The target was the pyocin activator protein PrtN from Gammaproteobacteria.

Target sequence: MLARDLLYRYGPLLGQDELWRALGYMSLDGLRQAQARGTVPVHVFSLEKRRGKFALSRDVAHWLASQFLAPDQAVPT

Starting antibody Fv: VH: QVQLQQSGAELARPGASVKLSCKASGYSFFGPVIQWLKQRPGQGLEWIGAILLVFDLTKFTQKFKDKATLTADKSSTTAYMQLSSLASEDSAVYYCARLLLPGQTIAYWGQGTTLTVSS VL: QAVVTQESALTTSPGETVTLTCRSSTGAITTSHYVNWVQEKPDHLFTGLIGGTSNRLPGVPARFSGSLIGDKAALIITGAQTEDEAIYFCALNSGAYSVFGGGTKLTVL

Co-folded model of the target and the binder:
């Protein structure tokens, strides 16, 4: 459901200019630093003949929803 | 670059409803979580709820789930909070703040909207 | 539900190091709480300082640092300046949910 909405709106891939904004880094450099540290929460990859890094829109959508709806370990009743 | 612009001060009567806005600029379509917080005079910050704008997913504390309604206009990246059945205890400054989900960072704050509920 | 406790007030002088602490009623604070520190200056001006326990936000002066000390989270201001006079909140996060402490008023002579 959510992944299909993102695929329709933005296509199957997010390039790094949209990727850092979508994931919620403060800048492209923030994404690059996270990638160097291995802390980017989705699979990021290169494509032949294309500059920059990419991620699947479905993976980004799934991760965003999972973080927002995280378990109630700190949520009061 | 990134700004949260909140709507202006509101004066309301008991029993009325009010709709507060929080316009985010510099967002992409993905990733804007807007939290809403309440601060009464001399008190700390009380978390009301949050919305993930791209999916209209909402989350509230139990205290506010029947008081507040969170909505969004994705085309303008504007979040709204409607407060219903207003009473004097709803008088406060209300903030929106943007939460970045990597590292769960409260990075940007709106300037606050003062709500006064009086007869 | 968690109660987050901070010192109500601290006083320091320009050039001194001051440590603000944040404690949870539910137990030790860990990196899984993604501690945030936020500064409130006059006229309700809120600015994020630290996220994820120790990560300084862009533009935040290097004199601000965050860490865990024992069971508590700490904001350390190394070489306080007069403009650091403000109220400082800690917040413990779980996804989109945040629990704020009551805030510490820091006075700088």
């Amino acid at each position: 459901m959510l992944a299909r909405d993102l695929l329709y709106r933005y296509g199957p891939l997010l390039g790094q200019d949209e990727l850092w904004r979508a994931l919620g880094y403060m800048s492209l450099d923030g994404l690059r630093q996270a990638q160097a540290r291995g802390t980017v929460p989705v699979h990021v990859f290169s494509l032949e003949k294309r500059r920059g890094k990419f991620a699947l829109s479905r993976d980004v959508a799934h991760w965003l929803a999972s973080q927002f709806l995280a378990p109630d370990q700190a949520v009061p009743t | 670059q990134v700004q949260l612009q909140q709507s202006g001060a509101e004066l309301a009567r008991p029993g009325a409803s009010v709709k507060l806005s929080c316009k985010a600029s510099g967002y992409s379509f993905f990733g804007p979580v807007i939290q809403w917080l309440k601060q009464r005079p001399g008190q700390g910050l009380e978390w009301i709820g949050a919305i993930l704008l791209v999916f209209d997913l909402t989350k509230f504390t139990q205290k506010f789930k029947d008081k507040a309604t969170l909505t969004a206009d994705k085309s303008s990246t504007t979040a709204y909070m409607q407060l219903s059945s207003l009473a004097s205890e709803d008088s406060a400054v209300y903030y929106c703040a943007r939460l970045l989900l990597p590292g769960q960072t409260i990075a940007y704050w709106g300037q606050g909207t003062t709500l006064t509920v009086s007869s | 539900q968690a109660v987050v406790t901070q010192e109500s007030a601290l006083t320091t002088s320009p050039g001194e190091t001051v440590t603000l602490t944040c404690r949870s009623s539910t137990g030790a604070i860990t990196t899984s709480h993604y501690v945030n520190w936020v500064q409130e200056k006059p006229d309700h001006l809120f600015t994020g300082l630290i996220g994820g326990t120790s990560n300084r936000l862009p533009g935040v002066p290097a004199r601000f640092s965050g860490s865990l000390i024992g069971d508590k989270a700490a904001l350390i201001i190394t070489g306080a300046q007069t403009e650091d006079e403000a109220i400082y909140f800690c917040a413990l996060n779980s996804g989109a949910y945040s629990v704020f402490g009551g805030g510490t008023k820091l006075t700088v002579l």

Every gain, loss and tie below, like every structure, was a computational estimate rather than a measurement.

## Variant 1

The first mutations were H:F29I and H:L52I (H: and L: mark the binder's heavy and light chains, each numbered sequentially; target residues have no prefix). H:F29 in CDR-H1 had rested against L6, R9 and Y10, and H:L52 in CDR-H2 against L64 and F68.

The binder with both isoleucines was predicted to fall far short of the incumbent, here the starting design. No reliable bound structure emerged, so contacts could not explain the drop.

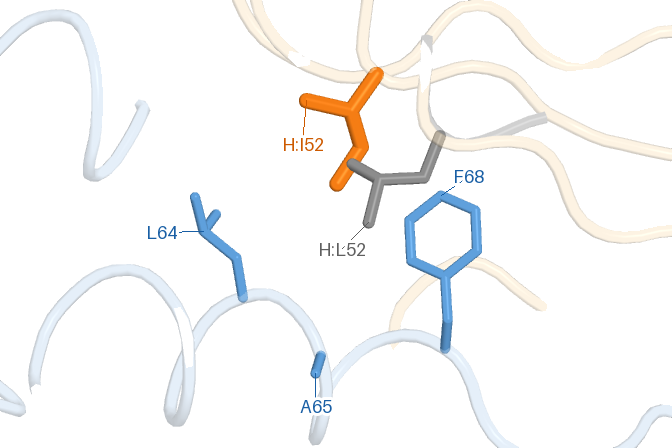
H:L52I beside L64, A65 and F68, with the old side chain gray, the new one orange and target residues blue. In every panel, a dashed line is a polar contact in that particular model; the description keeps to bonds found in a majority of the models.

## Variant 2

H:G31P in CDR-H1 came with L:S94Q and L:A96R in CDR-L3. H:G31 had shared a backbone hydrogen bond with A22, L:S94 had bonded to the P71 backbone and touched A74, and L:A96 had met F68.

Introducing all three was expected to lower binding, and they were dropped. The model could not place this binder confidently. Proline lacks a backbone NH and arginine is much bulkier than alanine, but neither suspect was isolated.

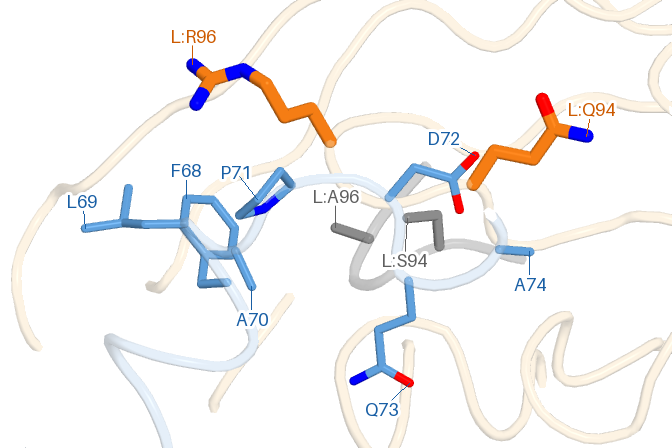
L:S94Q and L:A96R along the target stretch from F68 to A74.

## Variant 3

H:F29I returned alone, replacing the ring that lay against L6, R9 and Y10.

The prediction flagged it as probably indistinguishable from the incumbent, which stayed. Isoleucine kept R9 and Y10 but lost L6, so the ring seemed dispensable. That pointed to H:L52I, alone or in combination, as the trouble in variant 1.

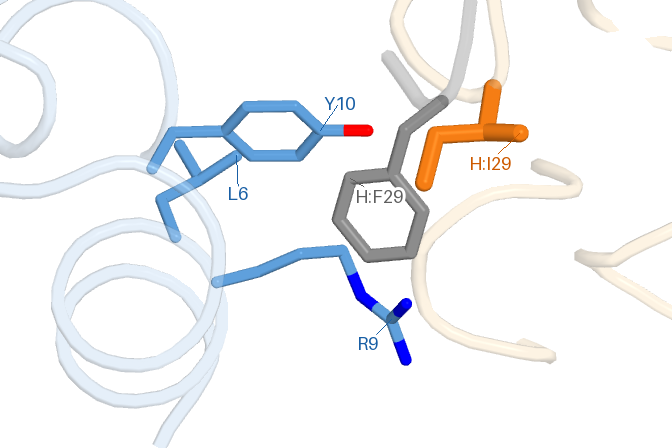
H:F29I next to L6, R9 and Y10.

## Variant 4

H:F29Y added a hydroxyl to that same ring, while H:K59S shortened a CDR-H2 residue touching F68.

This mutant was classed as neutral for predicted affinity and was not kept. The binder shifted: H:Y29 moved to W20 and R21, while H:S59 still touched F68 and hydrogen-bonded to its backbone. L:A96 gained a backbone bond with Q67. These gains may have offset losses such as the contact between H:F30 and L6.

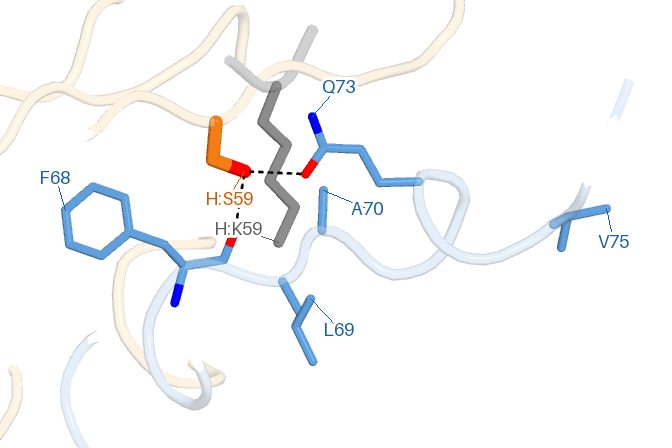
H:K59S with F68, L69, A70, Q73 and V75.

## Variant 5

H:I51W in CDR-H2 and L:G95L in CDR-L3 enlarged residues that had only grazed F68 and Q67, respectively.

The computed verdict was an impaired binder, so the incumbent stood. The leucine settled against Q67, but the tryptophan still hardly reached F68. Some contacts formed elsewhere, while H:L101 lost Q67 and H:P102 lost L23. The added bulk may have disturbed neighbouring packing.

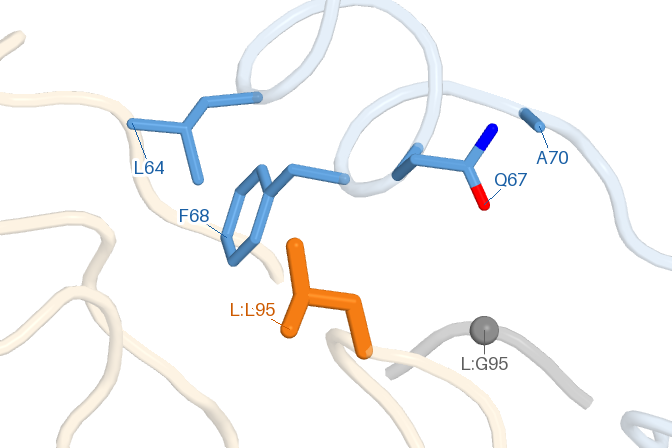
L:G95L near L64, Q67, F68 and A70.

## Variant 6

Next came H:F29L, H:P102V and L:Y97F. H:F29 had contacted L6, R9 and Y10; H:P102 in CDR-H3 had nestled among L23, G24, Y25 and W63; and L:Y97 in CDR-L3 had touched A74 and V75.

What the trio did, basically, was boost predicted binding, making it the new incumbent. H:V102 kept proline's partners and added a backbone hydrogen bond with L23. H:L29 touched only Y10, and L:F97 moved to D72 and P76. Restoring a backbone NH at H:102 plausibly helped, though no mutation could be credited individually.

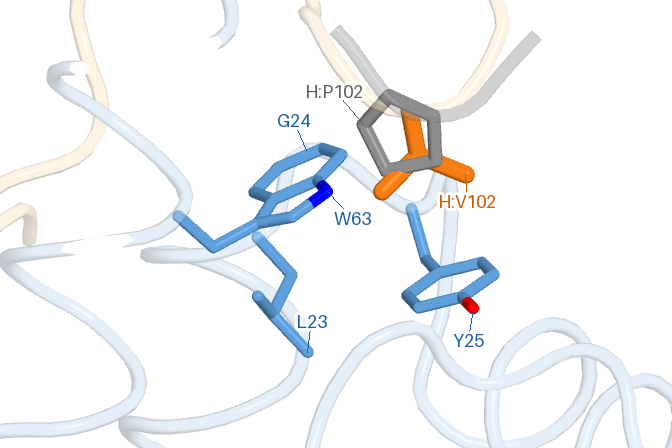
H:P102V among L23, G24, Y25 and W63.

## Variant 7

L:S94K replaced a serine that now sat against D72.

The lysine-bearing binder was predicted to match the incumbent and was set aside. It only brushed P71 and D72, forming no salt bridge, so a nearby opposite charge was apparently not enough.

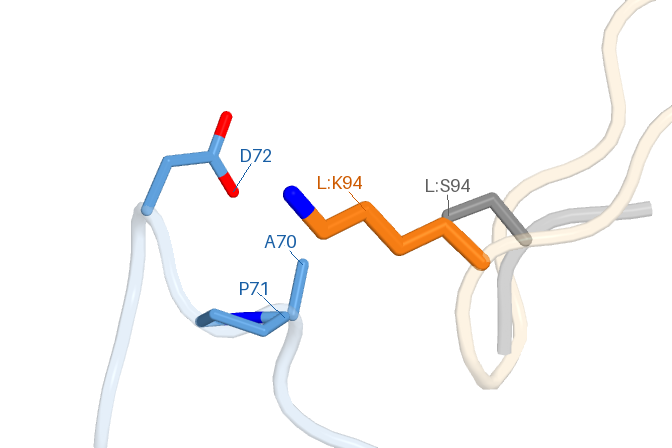
L:S94K beside A70, P71 and D72.

## Variant 8

The reversion H:L29F was combined with H:F55L and H:V102R. H:L29 had touched Y10, and H:F55 in CDR-H2 had covered L2, L6 and A61. H:V102 had bonded to L23 and lain against G24, Y25 and W63.

Introducing these left modelled binding about intact, and the incumbent remained. H:F29 skimmed Y10, while H:L55 kept its predecessor's partners and added A65. H:R102 lost L23 but retained the rest, perhaps through its long aliphatic stem. Gains and losses may have cancelled.

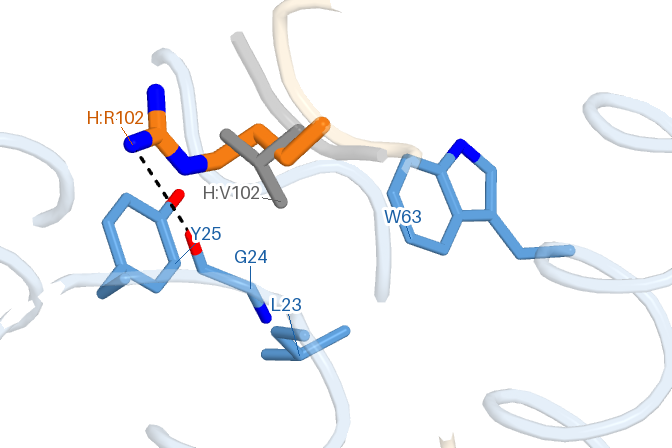
H:V102R with L23, G24, Y25 and W63.

## Variant 9

H:L101M changed a CDR-H3 leucine that leaned on W63 and Q67 in a target helix.

It was flagged as a probably tighter binder in the prediction and became the incumbent. Methionine kept both contacts and also reached L64, suggesting that a flexible, unbranched chain fitted this surface better. H:L52 and H:F55 picked up A65, although CDR-H3 gave up contacts with M26.

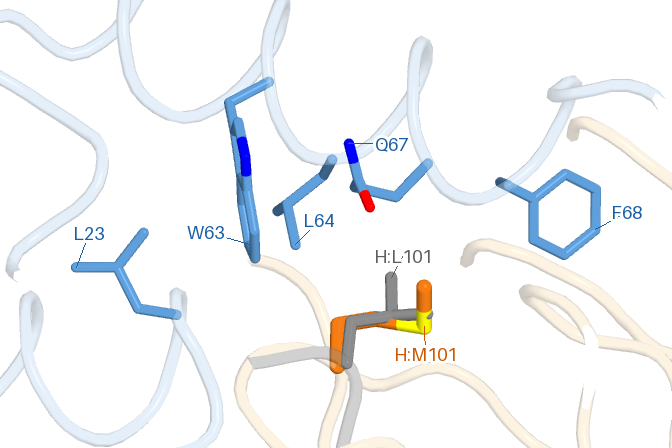
H:L101M amid L23, W63, L64, Q67 and F68.

## Variant 10

H:R98E and H:V102D in CDR-H3 accompanied L:V99Y in CDR-L3. H:R98 had hydrogen-bonded to the R21 backbone, H:V102 had engaged L23, Y25 and W63, and L:V99 had touched V75.

This mutant was classed as sharply reducing predicted affinity and was discarded. Without a trustworthy bound structure, the cause stayed uncertain. Glutamate's side chain cannot donate arginine's hydrogen bond, and burying aspartate among nonpolar groups was probably costly.

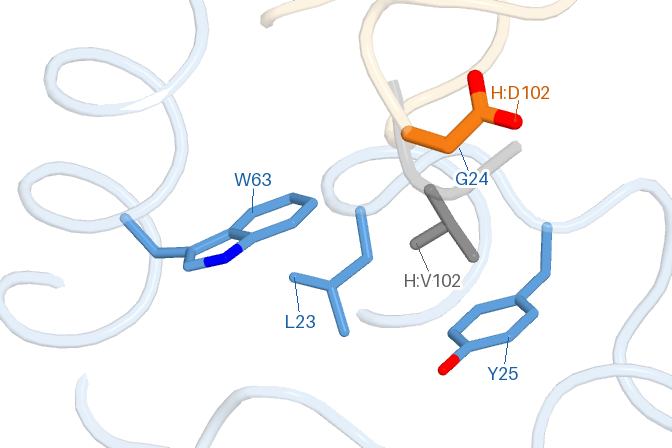
H:V102D laid onto the earlier design's pose, with L23, G24, Y25 and W63.

## Variant 11

L:P58D put an acid in CDR-L2, where proline had contacted M26.

The computed verdict was an equivalent binder, so proline stayed. Aspartate still touched M26, suggesting that this spot was exposed enough to tolerate a charge.

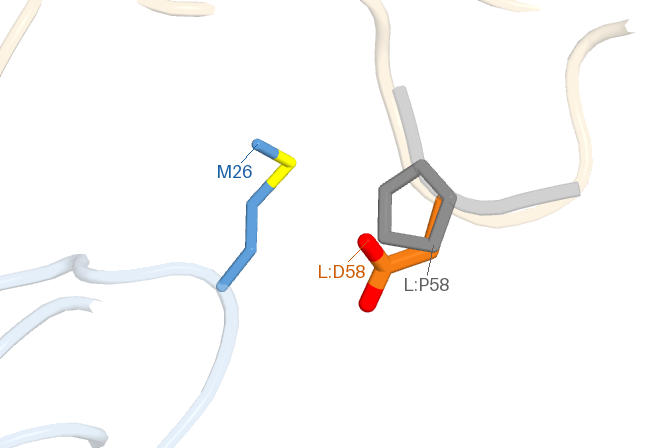
L:P58D next to M26.

## Variant 12

This variant combined H:S28Y, H:L52S and L:L57Y. H:S28 in CDR-H1 had hydrogen-bonded to E18, H:L52 had spanned L64, A65 and F68, and L:L57 in CDR-L2 had met M26.

What these did was cut predicted binding severely, and none was kept. H:Y28 lay against R21 without the E18 bond, H:S52 retained only F68, and L:Y57 still reached M26. Lost hydrophobic packing at H:52 would fit with variant 1, but either tyrosine could have contributed.

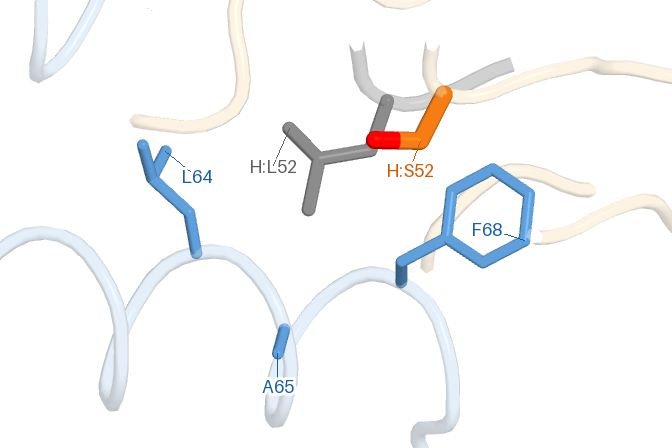
H:L52S facing L64, A65 and F68.

## Variant 13

H:A50V enlarged a small CDR-H2 residue lying against F68.

The valine version was predicted to underperform the incumbent by a wide margin and was rejected. It still touched F68, but H:L52 lost L64 and H:F30 lost V60 and A61, despite new contacts elsewhere. The extra methyl groups probably nudged the binder out of its fit along this helix.

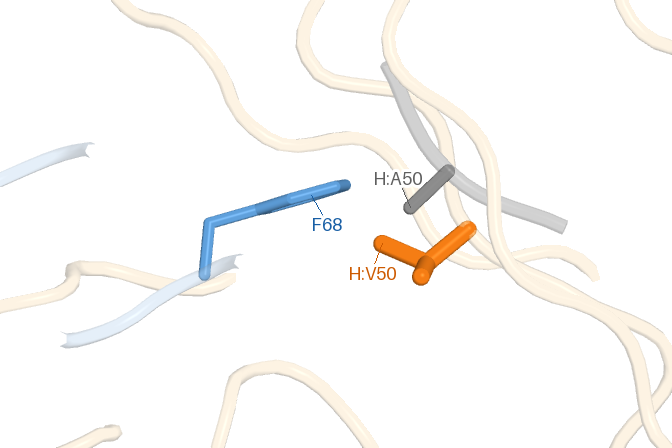
H:A50V beside F68.

## Variant 14

H:F30M and H:P32L both altered CDR-H1. H:F30 had sat among L6, Y10, L14, A22, V60, A61 and L64, whereas H:P32 had no consistent target partner.

Introducing the pair was predicted to raise binding, and it became the incumbent. Methionine let go of L14 and V60, kept the others and made a backbone hydrogen bond to Y10, as H:L29 lost its own. H:L32 still made no lasting contact. The contacts did not clearly explain the gain; either mutation might have let the loop settle better.

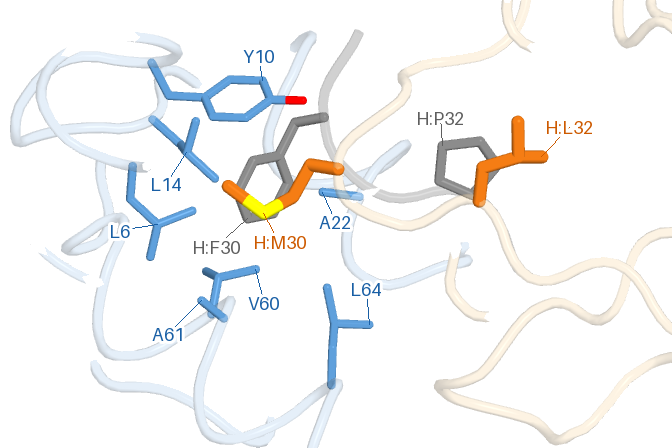
H:F30M and H:P32L with L6, Y10, L14, A22, V60, A61 and L64.

## Variant 15

H:V102N put a polar amide where valine had bonded to the L23 backbone and pressed against L23, Y25, P41 and W63.

The prediction flagged it as probably looser than the incumbent, so valine stayed. Asparagine touched only G24 and Y25. It likely offered too little nonpolar surface for W63, which proline, valine and even arginine had reached.

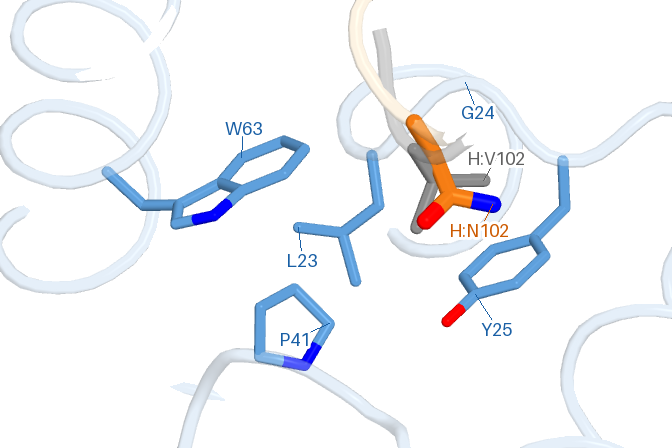
H:V102N among L23, G24, Y25, P41 and W63.

## The resulting design

The best design overall was variant 14, predicted to bind far better than the start. It carried H:F29L, H:F30M, H:P32L, H:L101M, H:P102V and L:Y97F.

Final sequence: VH: QVQLQQSGAELARPGASVKLSCKASGYSLMGLVIQWLKQRPGQGLEWIGAILLVFDLTKFTQKFKDKATLTADKSSTTAYMQLSSLASEDSAVYYCARLLMVGQTIAYWGQGTTLTVSS VL: QAVVTQESALTTSPGETVTLTCRSSTGAITTSHYVNWVQEKPDHLFTGLIGGTSNRLPGVPARFSGSLIGDKAALIITGAQTEDEAIYFCALNSGAFSVFGGGTKLTVL

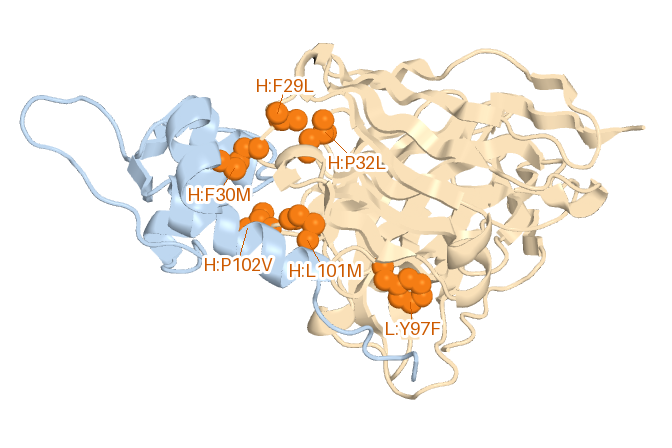
The whole final complex, with the target pale blue, the binder pale orange and side chains differing from the start as orange spheres.

The predictions favored a largely hydrophobic interface led by the heavy chain. F68 was surrounded by H:V33, H:A50, H:L52, H:L57, H:K59 and L:A96, with small alanine preferred at H:50 and leucine apparently preferred at H:52. Around W63, they favored flexible methionine at H:101 and nonpolar valine, with its backbone bond to L23, at H:102. Methionine at H:30, tested only alongside H:P32L, occupied the patch formed by L6, Y10, A22, A61 and L64. Polar links completed the interface: H:S28 to E18, H:K59 to D72 and L:S94 to the backbone of P71 and Q73.

Changes at H:29 and L:58 were tolerated. The predictions argued most directly against extra bulk at H:50 and a short polar residue at H:102. On the weaker evidence of combined mutations, they also discouraged isoleucine or serine at H:52, proline at H:31, acids at H:98 and H:102, and enlarging H:51 and L:95 together.